Client: The target is the ancillary SecYEG translocon subunit from Enterobacteriaceae.

Target sequence: MKLPFSAIRADQPQTLTAAEKFAADNKNTYGALAALEVAQQYVDKNELDKAAAQLSQSLAAASDENLKAVINLRLARIQVQQKKADDALKTLDTIKGEGFAAIVADLRGEALLSKGDKAGARKAWQAGVESNASPALSEMMQMKINNLSV

Starting minibinder: SLAKAASAFFRALGIDPSDMLRLFINNVRNALDRGASDEEMRELLERLAQHFDLEDVRAFAKEVKDPEVKRNLREQAEKIDDPHIREVLEILGG

Predicted complex (target, then binder):
């Protein structure tokens, strides 16, 4: 799906402000997609609290379960970056659907590793690899497992 | 291409292509350290490098500094038929 604000950039503050207003004014799928892009711009600027807030606000308006899952996946990744691993694991536990199992496993492994639980991280990533949902995701998680050995 | 689709998919999920490429380089380094054969290295590179979009690879290439890794990537690129994978390895091998 193509985002309505494909030209949003961190070096163009007026465009980011317009995208924020669009997300706030449109409590629907397009507003939520804009919120995902705005959150990414805040992550790029290392403004993690603003990124998390943008995504949390968009959840209240999202009615589609797949869209909620995508928002929560992005939020969990930000929460790991914020050093809030327990919050990230809680967020991941709310995500439903077989189609998200592999990416949930990936983020669970990252969250567990961020709190020093290498054994838990390996177990989570191994489960993700065994789900065989996507070759790209499986190879990514296998690379992460391999890096724990060194 | 598959690489462009993979890049778009990962970006939508908040996965930074530079982090993926860093993992890839670490895997190549580890394979070199354990004495992987040419066949083992080629299989690793063909499996992993297909997923990387060339724009992401070009942006990342400056971070690859290990001369042994770079040499190995250049040498393997000469042996790989897939033009996309070959270009990924050539860019990273600089």
């Amino acid at each position: 799906m193509k985002l309505p604000f494909s030209a949003i950039r961190a070096d163009q503050p007026q465009t980011l402000t317009a995208a924020e207003k669009f997300a706030a004014d449109n409590k629907n799928t397009y507003g939520a997609l804009a919120a995902l892009e705005v959150a990414q711009q805040y992550v790029d600027k290392n403004e993690l609290d603003k990124a998390a807030a943008q995504l949390s606000q968009s959840l209240a308006a999202a009615s589609d379960e797949n869209l909620k899952a995508v928002i929560n996946l992005r939020l969990a990744r930000i929460q790991v970056q914020q050093k809030k691993a327990d919050d990230a694991l809680k967020t991941l536990d709310t995500i439903k659907g077989e189609g998200f199992a592999a990416i949930v496993a990936d983020l669970r492994g990252e969250a567990l590793l961020s709190k020093g639980d290498k054994a838990g991280a390996r177990k989570a990533w191994q489960a993700g690899v065994e789900s065989n949902a996507s070759p790209a995701l499986s190879e990514m998680m296998q690379m992460k497992i391999n890096n724990l050995s060194v | 291409s598959l690489a462009k689709a993979a890049s778009a998919f990962f970006r939508a999920l908040g996965i930074d292509p530079s982090d993926m490429l860093r993992l890839f380089i670490n895997n190549v380094r580890n394979a070199l350290d354990r004495g992987a054969s040419d066949e083992e290295m080629r299989e690793l590179l063909e499996r992993l490098a297909q997923h990387f979009d060339l724009e992401d690879v070009r942006a990342f290439a400056k971070e690859v500094k290990d001369p042994e890794v770079k040499r190995n990537l250049r040498e393997q690129a000469e042996k790989i038929d897939d033009p996309h994978i070959r270009e990924v390895l050539e860019i990273l091998g600089g």

Consultant: All the structures and binding changes here are computational predictions, not measurements.

Client: Suppose I say that N27I in the binder would impair recognition of the target. True?

Consultant: True, predicted recognition is severely impaired. Binder Asn27, in helix 2, rests against target Met143 and hydrogen-bonds to target Asn146. Isoleucine has no amide to make that bond, and the variant has no reliably predicted binding position. Losing the polar link is a plausible cause. The starting design remains the parent sequence, the one each variant is built on and compared with.

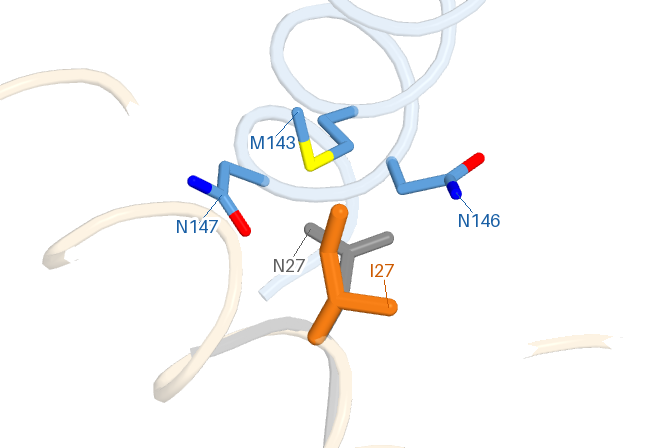
N27I is overlaid on the parent pose beside target Met143, Asn146 and Asn147, with the old side chain gray, the new one orange and target residues blue. Only one of the repeated predictions is pictured each time, with dashes for its possible hydrogen bonds; only those that persist from model to model count as bonds in the text.

Client: Can N27F together with N30L be regarded as beneficial for engaging the target?

Consultant: No, the pair is predicted to be highly detrimental. Phenylalanine removes the amide at position 27, while leucine replaces binder Asn30, a helix 2 residue that only grazes target Asn146 and Asn147. The complex is too uncertain to read new contacts from, and the two effects cannot be separated. Nonpolar groups may be poor partners for this polar patch. Neither substitution is kept.

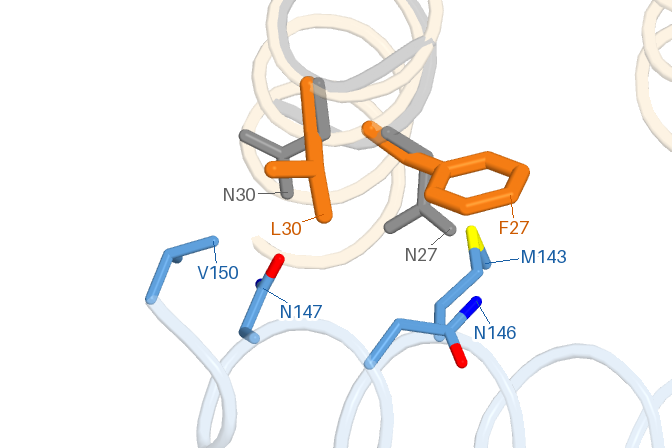
N27F and N30L are overlaid on the parent pose near target Met143, Asn146, Asn147 and Val150.

Client: What verdict would you give N27L with R47F?

Consultant: Unfavourable; predicted binding drops sharply. Binder Arg47, in helix 3, lies against target Glu139 and forms a salt bridge with it. Phenylalanine cannot supply that positive charge, and leucine cannot replace the side-chain hydrogen bond of Asn27. Either loss could matter, and no dependable arrangement emerges to show what the new residues do. The parent sequence stands.

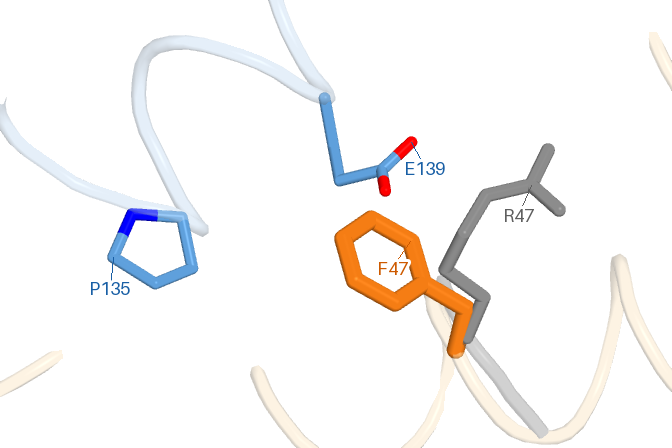
R47F is overlaid on the parent pose beside target Pro135 and Glu139.

Client: Does the N30Y variant bind less well than the parent sequence?

Consultant: No, it is expected to bind about as well. Binder Asn30 brushes target Asn146 and Asn147, and tyrosine brushes only Asn146. The position seems peripheral enough to accommodate a large ring without gaining from it. Asn30 stays.

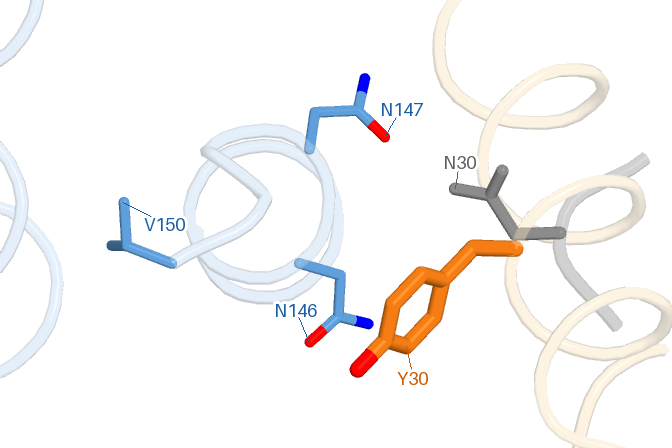
N30Y is shown with target Asn146, Asn147 and Val150.

Client: H51F would impair recognition of the target. Is that true?

Consultant: Not true; modelled recognition improves greatly. Binder His51, in helix 3, sits against target Ala136. Phenylalanine keeps that contact and extends to target Pro135 and Glu139. Its nonpolar ring probably suits a surface made of a proline ring, an alanine methyl group and the carbon stem of a glutamate better than polar histidine does. H51F enters the parent sequence.

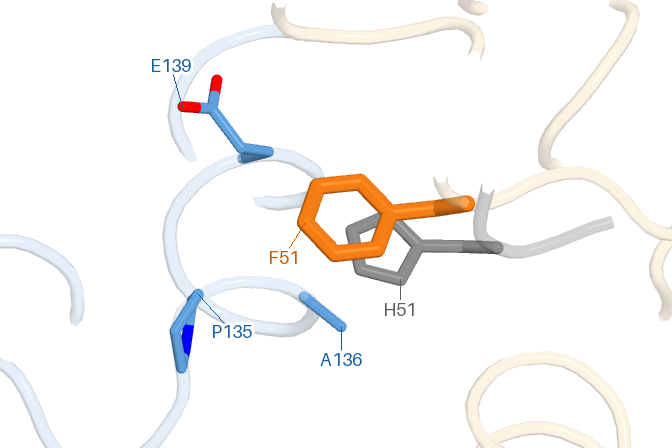
H51F is shown with target Pro135, Ala136 and Glu139.

Client: Would you regard F10Y as beneficial for engagement?

Consultant: No, it is predicted to be detrimental. Binder Phe10, in helix 1, nestles against target Ala136 and Leu137. Tyrosine still touches Ala136 and adds a hydrogen bond to its backbone, but loses Leu137. A hydroxyl must give up contact with water to enter an interface, so the new bond may not repay both that cost and the lost packing. Phe10 is retained.

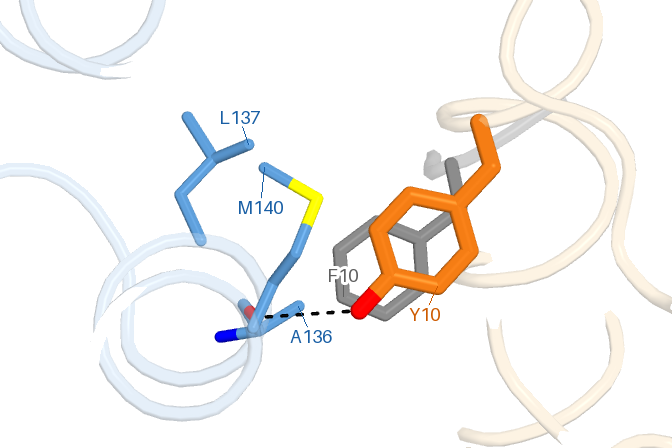
F10Y is shown with target Ala136, Leu137 and Met140.

Client: What is your verdict on N27I, now that the parent sequence carries Phe51?

Consultant: Unfavourable; computed binding again falls steeply. In this parent, binder Asn27 lies against target Met143 and hydrogen-bonds to its backbone, as well as to target Asn146 and Asn147. An isoleucine side chain can make none of these bonds, and the binder again cannot be placed with confidence. Better packing at position 51 apparently does not compensate for an amide that both donates and accepts hydrogen bonds. Asn27 stays.

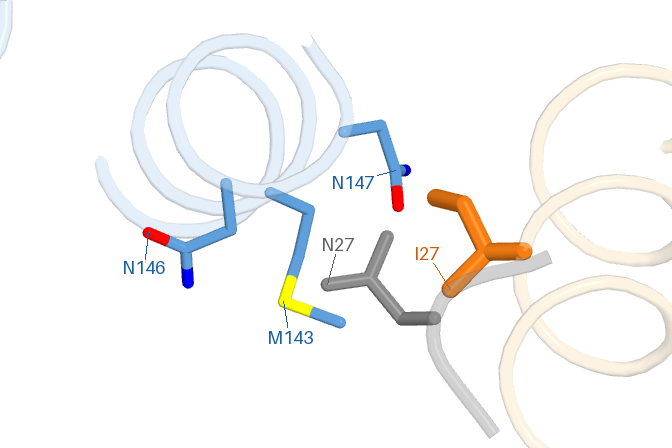
N27I is shown with target Met143, Asn146 and Asn147.

Client: Does the M20V variant bind the target less well than the parent sequence?

Consultant: No, it is predicted to bind better. Binder Met20, in helix 2, contacts target Met140, and so does valine. Elsewhere, binder Phe10 loses its contact with target Leu137, so the contacts do not explain the gain. One possibility is that short, branched valine gives up less freedom of movement on binding than flexible methionine. M20V is carried forward alongside H51F.

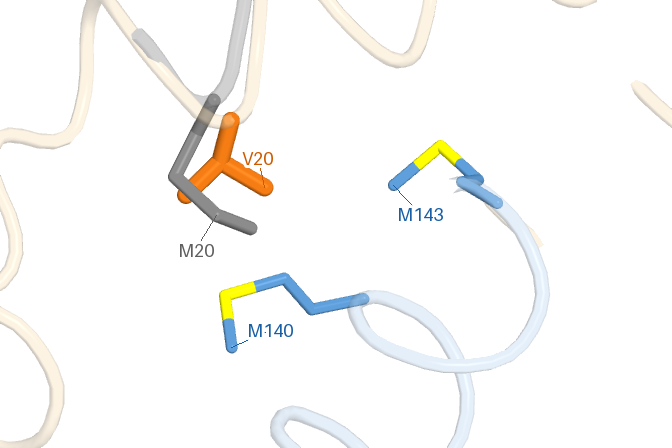
M20V is shown with target Met140 and Met143.

Client: True or not: I15M would impair recognition?

Consultant: True, and the predicted loss is large. Binder Ile15, in the loop after helix 1, fits against target Ile103 and Met140. Methionine keeps Met140 but exchanges Ile103 for target Arg77.

Its neighbours change too. Binder Phe10 regains target Leu137, and the backbone of binder Ala12 gains a hydrogen bond to target Arg74, while binder Phe9 loses target Ser134 and binder Leu13 loses Leu137. I would infer that isoleucine's branched shape seats this region in a way that hydrophobicity alone cannot. Ile15 remains.

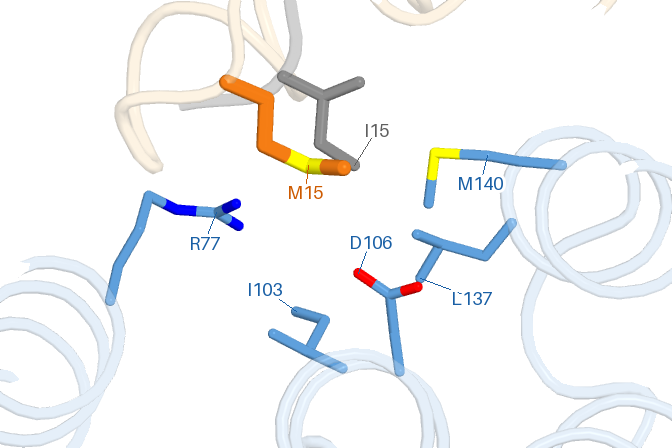
I15M is shown with target Arg77, Ile103, Asp106, Leu137 and Met140.

Client: Can N26L combined with F51Q be considered beneficial?

Consultant: No, the combination is detrimental in the predictions. Binder Asn26, in helix 2, scarcely reaches target Asn147, and leucine makes fuller contact there. Meanwhile, the packing of binder Phe51 against target Pro135, Ala136 and Glu139 gives way to a glutamine that only skims target Ala136, Glu139 and Met143. Lost nonpolar packing at 51 seems the likelier cause, though neither substitution is tested alone. Both are set aside.

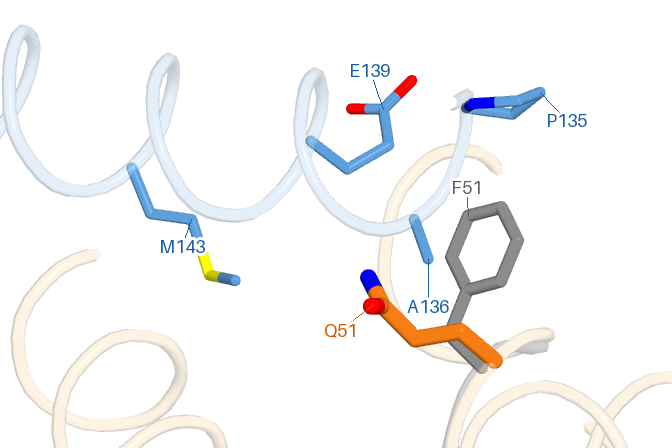
F51Q is shown with target Pro135, Ala136, Glu139 and Met143.

Client: How would you judge F9Q with F51M for binding the target?

Consultant: Favourable; predicted binding goes up. Binder Phe9, in helix 1, leans on target Ser134 and Leu137. Glutamine keeps the Leu137 contact and hydrogen-bonds to Ser134, a loop residue that may prefer a polar partner. At binder position 51, methionine loses target Pro135 but still covers Ala136 and Glu139 with a nonpolar side chain. The credit belongs to the pair, since neither change is isolated. The parent sequence now carries Gln9, Val20 and Met51.

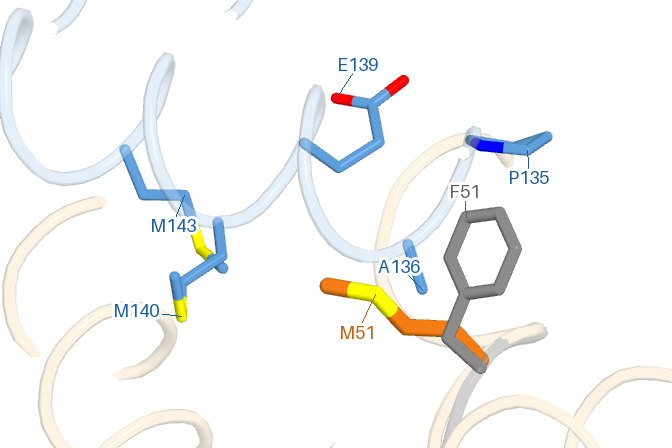
F51M is shown with target Pro135, Ala136, Glu139, Met140 and Met143.

Client: Does the F24W variant bind less well than that parent sequence?

Consultant: Yes, less well, as modelled. Binder Phe24, in helix 2, makes only glancing contact with target Met143, and tryptophan settles more fully against it. However, binder Arg47 loses its packing against target Glu139, and binder Met51 loses target Ala136. The larger ring may disturb how helix 3 sits, costing more than it gains locally. Phe24 is kept.

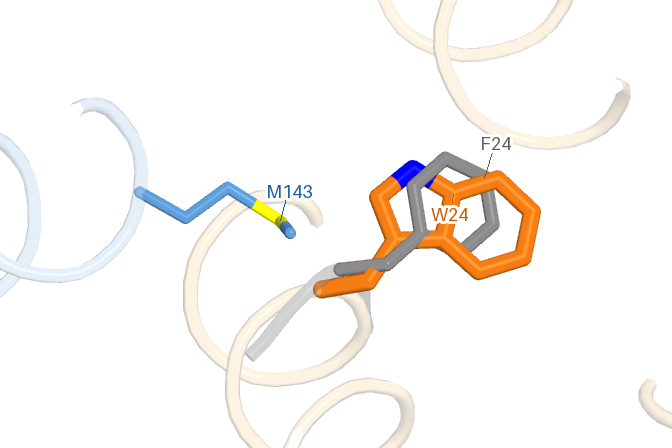
F24W is shown with target Met143.

Client: L13F together with L48Q would impair recognition. True?

Consultant: True, recognition is expected to suffer. Binder Leu13, in helix 1, contacts target Ile103 and Leu137, and its backbone hydrogen-bonds to target Arg77. Phenylalanine preserves all that and also reaches target Leu73. In helix 3, binder Leu48 spans target Glu139 and Met143, whereas glutamine retains only Met143. Binder Phe24 also gains contact with Met143. A polar amide at 48 may outweigh the added packing, or the ring at 13 may fit awkwardly; the pair cannot tell us which. Both leucines stay.

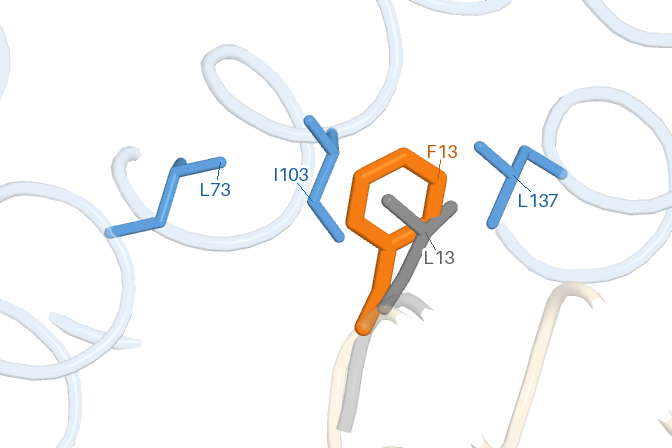
L13F is shown with target Leu73, Ile103 and Leu137.

Client: Can R34A be regarded as beneficial for engagement of the target?

Consultant: No, it is predicted to be essentially inconsequential. Neither binder Arg34, in helix 2, nor the alanine replacing it holds a consistent contact with the target. That probably explains why removing a long, charged side chain matters so little. The parent sequence is unchanged.

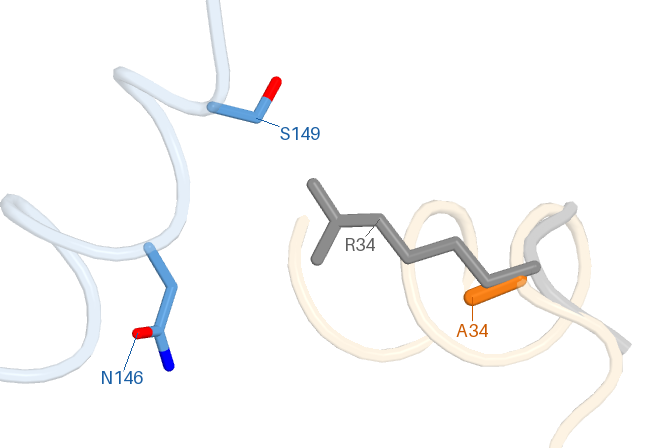
R34A is shown with target Asn146 and Ser149.

Client: What verdict would you give N72F?

Consultant: Neutral; computed binding is about flat. Binder Asn72 lies in helix 5 and has no persistent contact with the target, and phenylalanine finds none either. A hydrophobic ring presumably adds little without a target surface within reach. Asn72 stays.

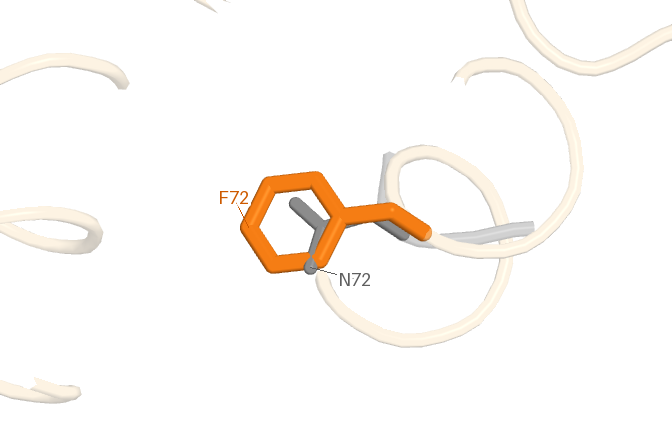
N72F is shown, with no target residue near enough to be drawn.

Client: Which design comes out best overall?

Consultant: The one carrying F9Q, M20V and H51M relative to the start. It is predicted to bind far better than the starting design, and its interface is modelled with confidence.

Its sequence: SLAKAASAQFRALGIDPSDVLRLFINNVRNALDRGASDEEMRELLERLAQMFDLEDVRAFAKEVKDPEVKRNLREQAEKIDDPHIREVLEILGG

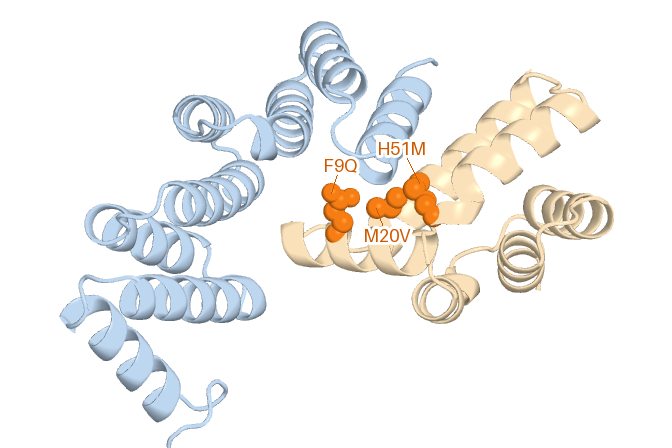
The whole final complex is shown with the target pale blue, the binder pale orange and the side chains changed by F9Q, M20V and H51M as orange spheres.

Client: What does this target want from a binder?

Consultant: The predictions favour a closely fitted nonpolar centre with specific polar partners around it. In the centre, binder Phe10, Leu13, Ile15 and Val20 together cover target Ile103, Ala136, Leu137 and Met140, while binder Leu23 and Leu48 meet target Met143. Branched side chains fare better than methionine at 15 and 20. Position 51 does best with a nonpolar residue, phenylalanine or methionine, over target Ala136 and Glu139.

Among the polar partners, binder Asn27 has the strongest support, bonding to target Asn146, Asn147 and the backbone of Met143. Binder Arg47 pairs with target Glu139, and binder Gln9 with target Ser134, though neither contribution is isolated. Binder Asn30 hydrogen-bonds to target Asn147 in the best design, but that position tolerates tyrosine in the starting one.

Above all, the predictions argue against hydrophobic replacements at 27 and methionine at 15. They also disfavour tyrosine at 10, tryptophan at 24 and, less certainly, glutamine at 48 or 51. The substitutions at 34 and 72, outside the contact surface, offer no predicted gain. Nor does an added contact guarantee one, so weigh each against what the rest of the interface gives up.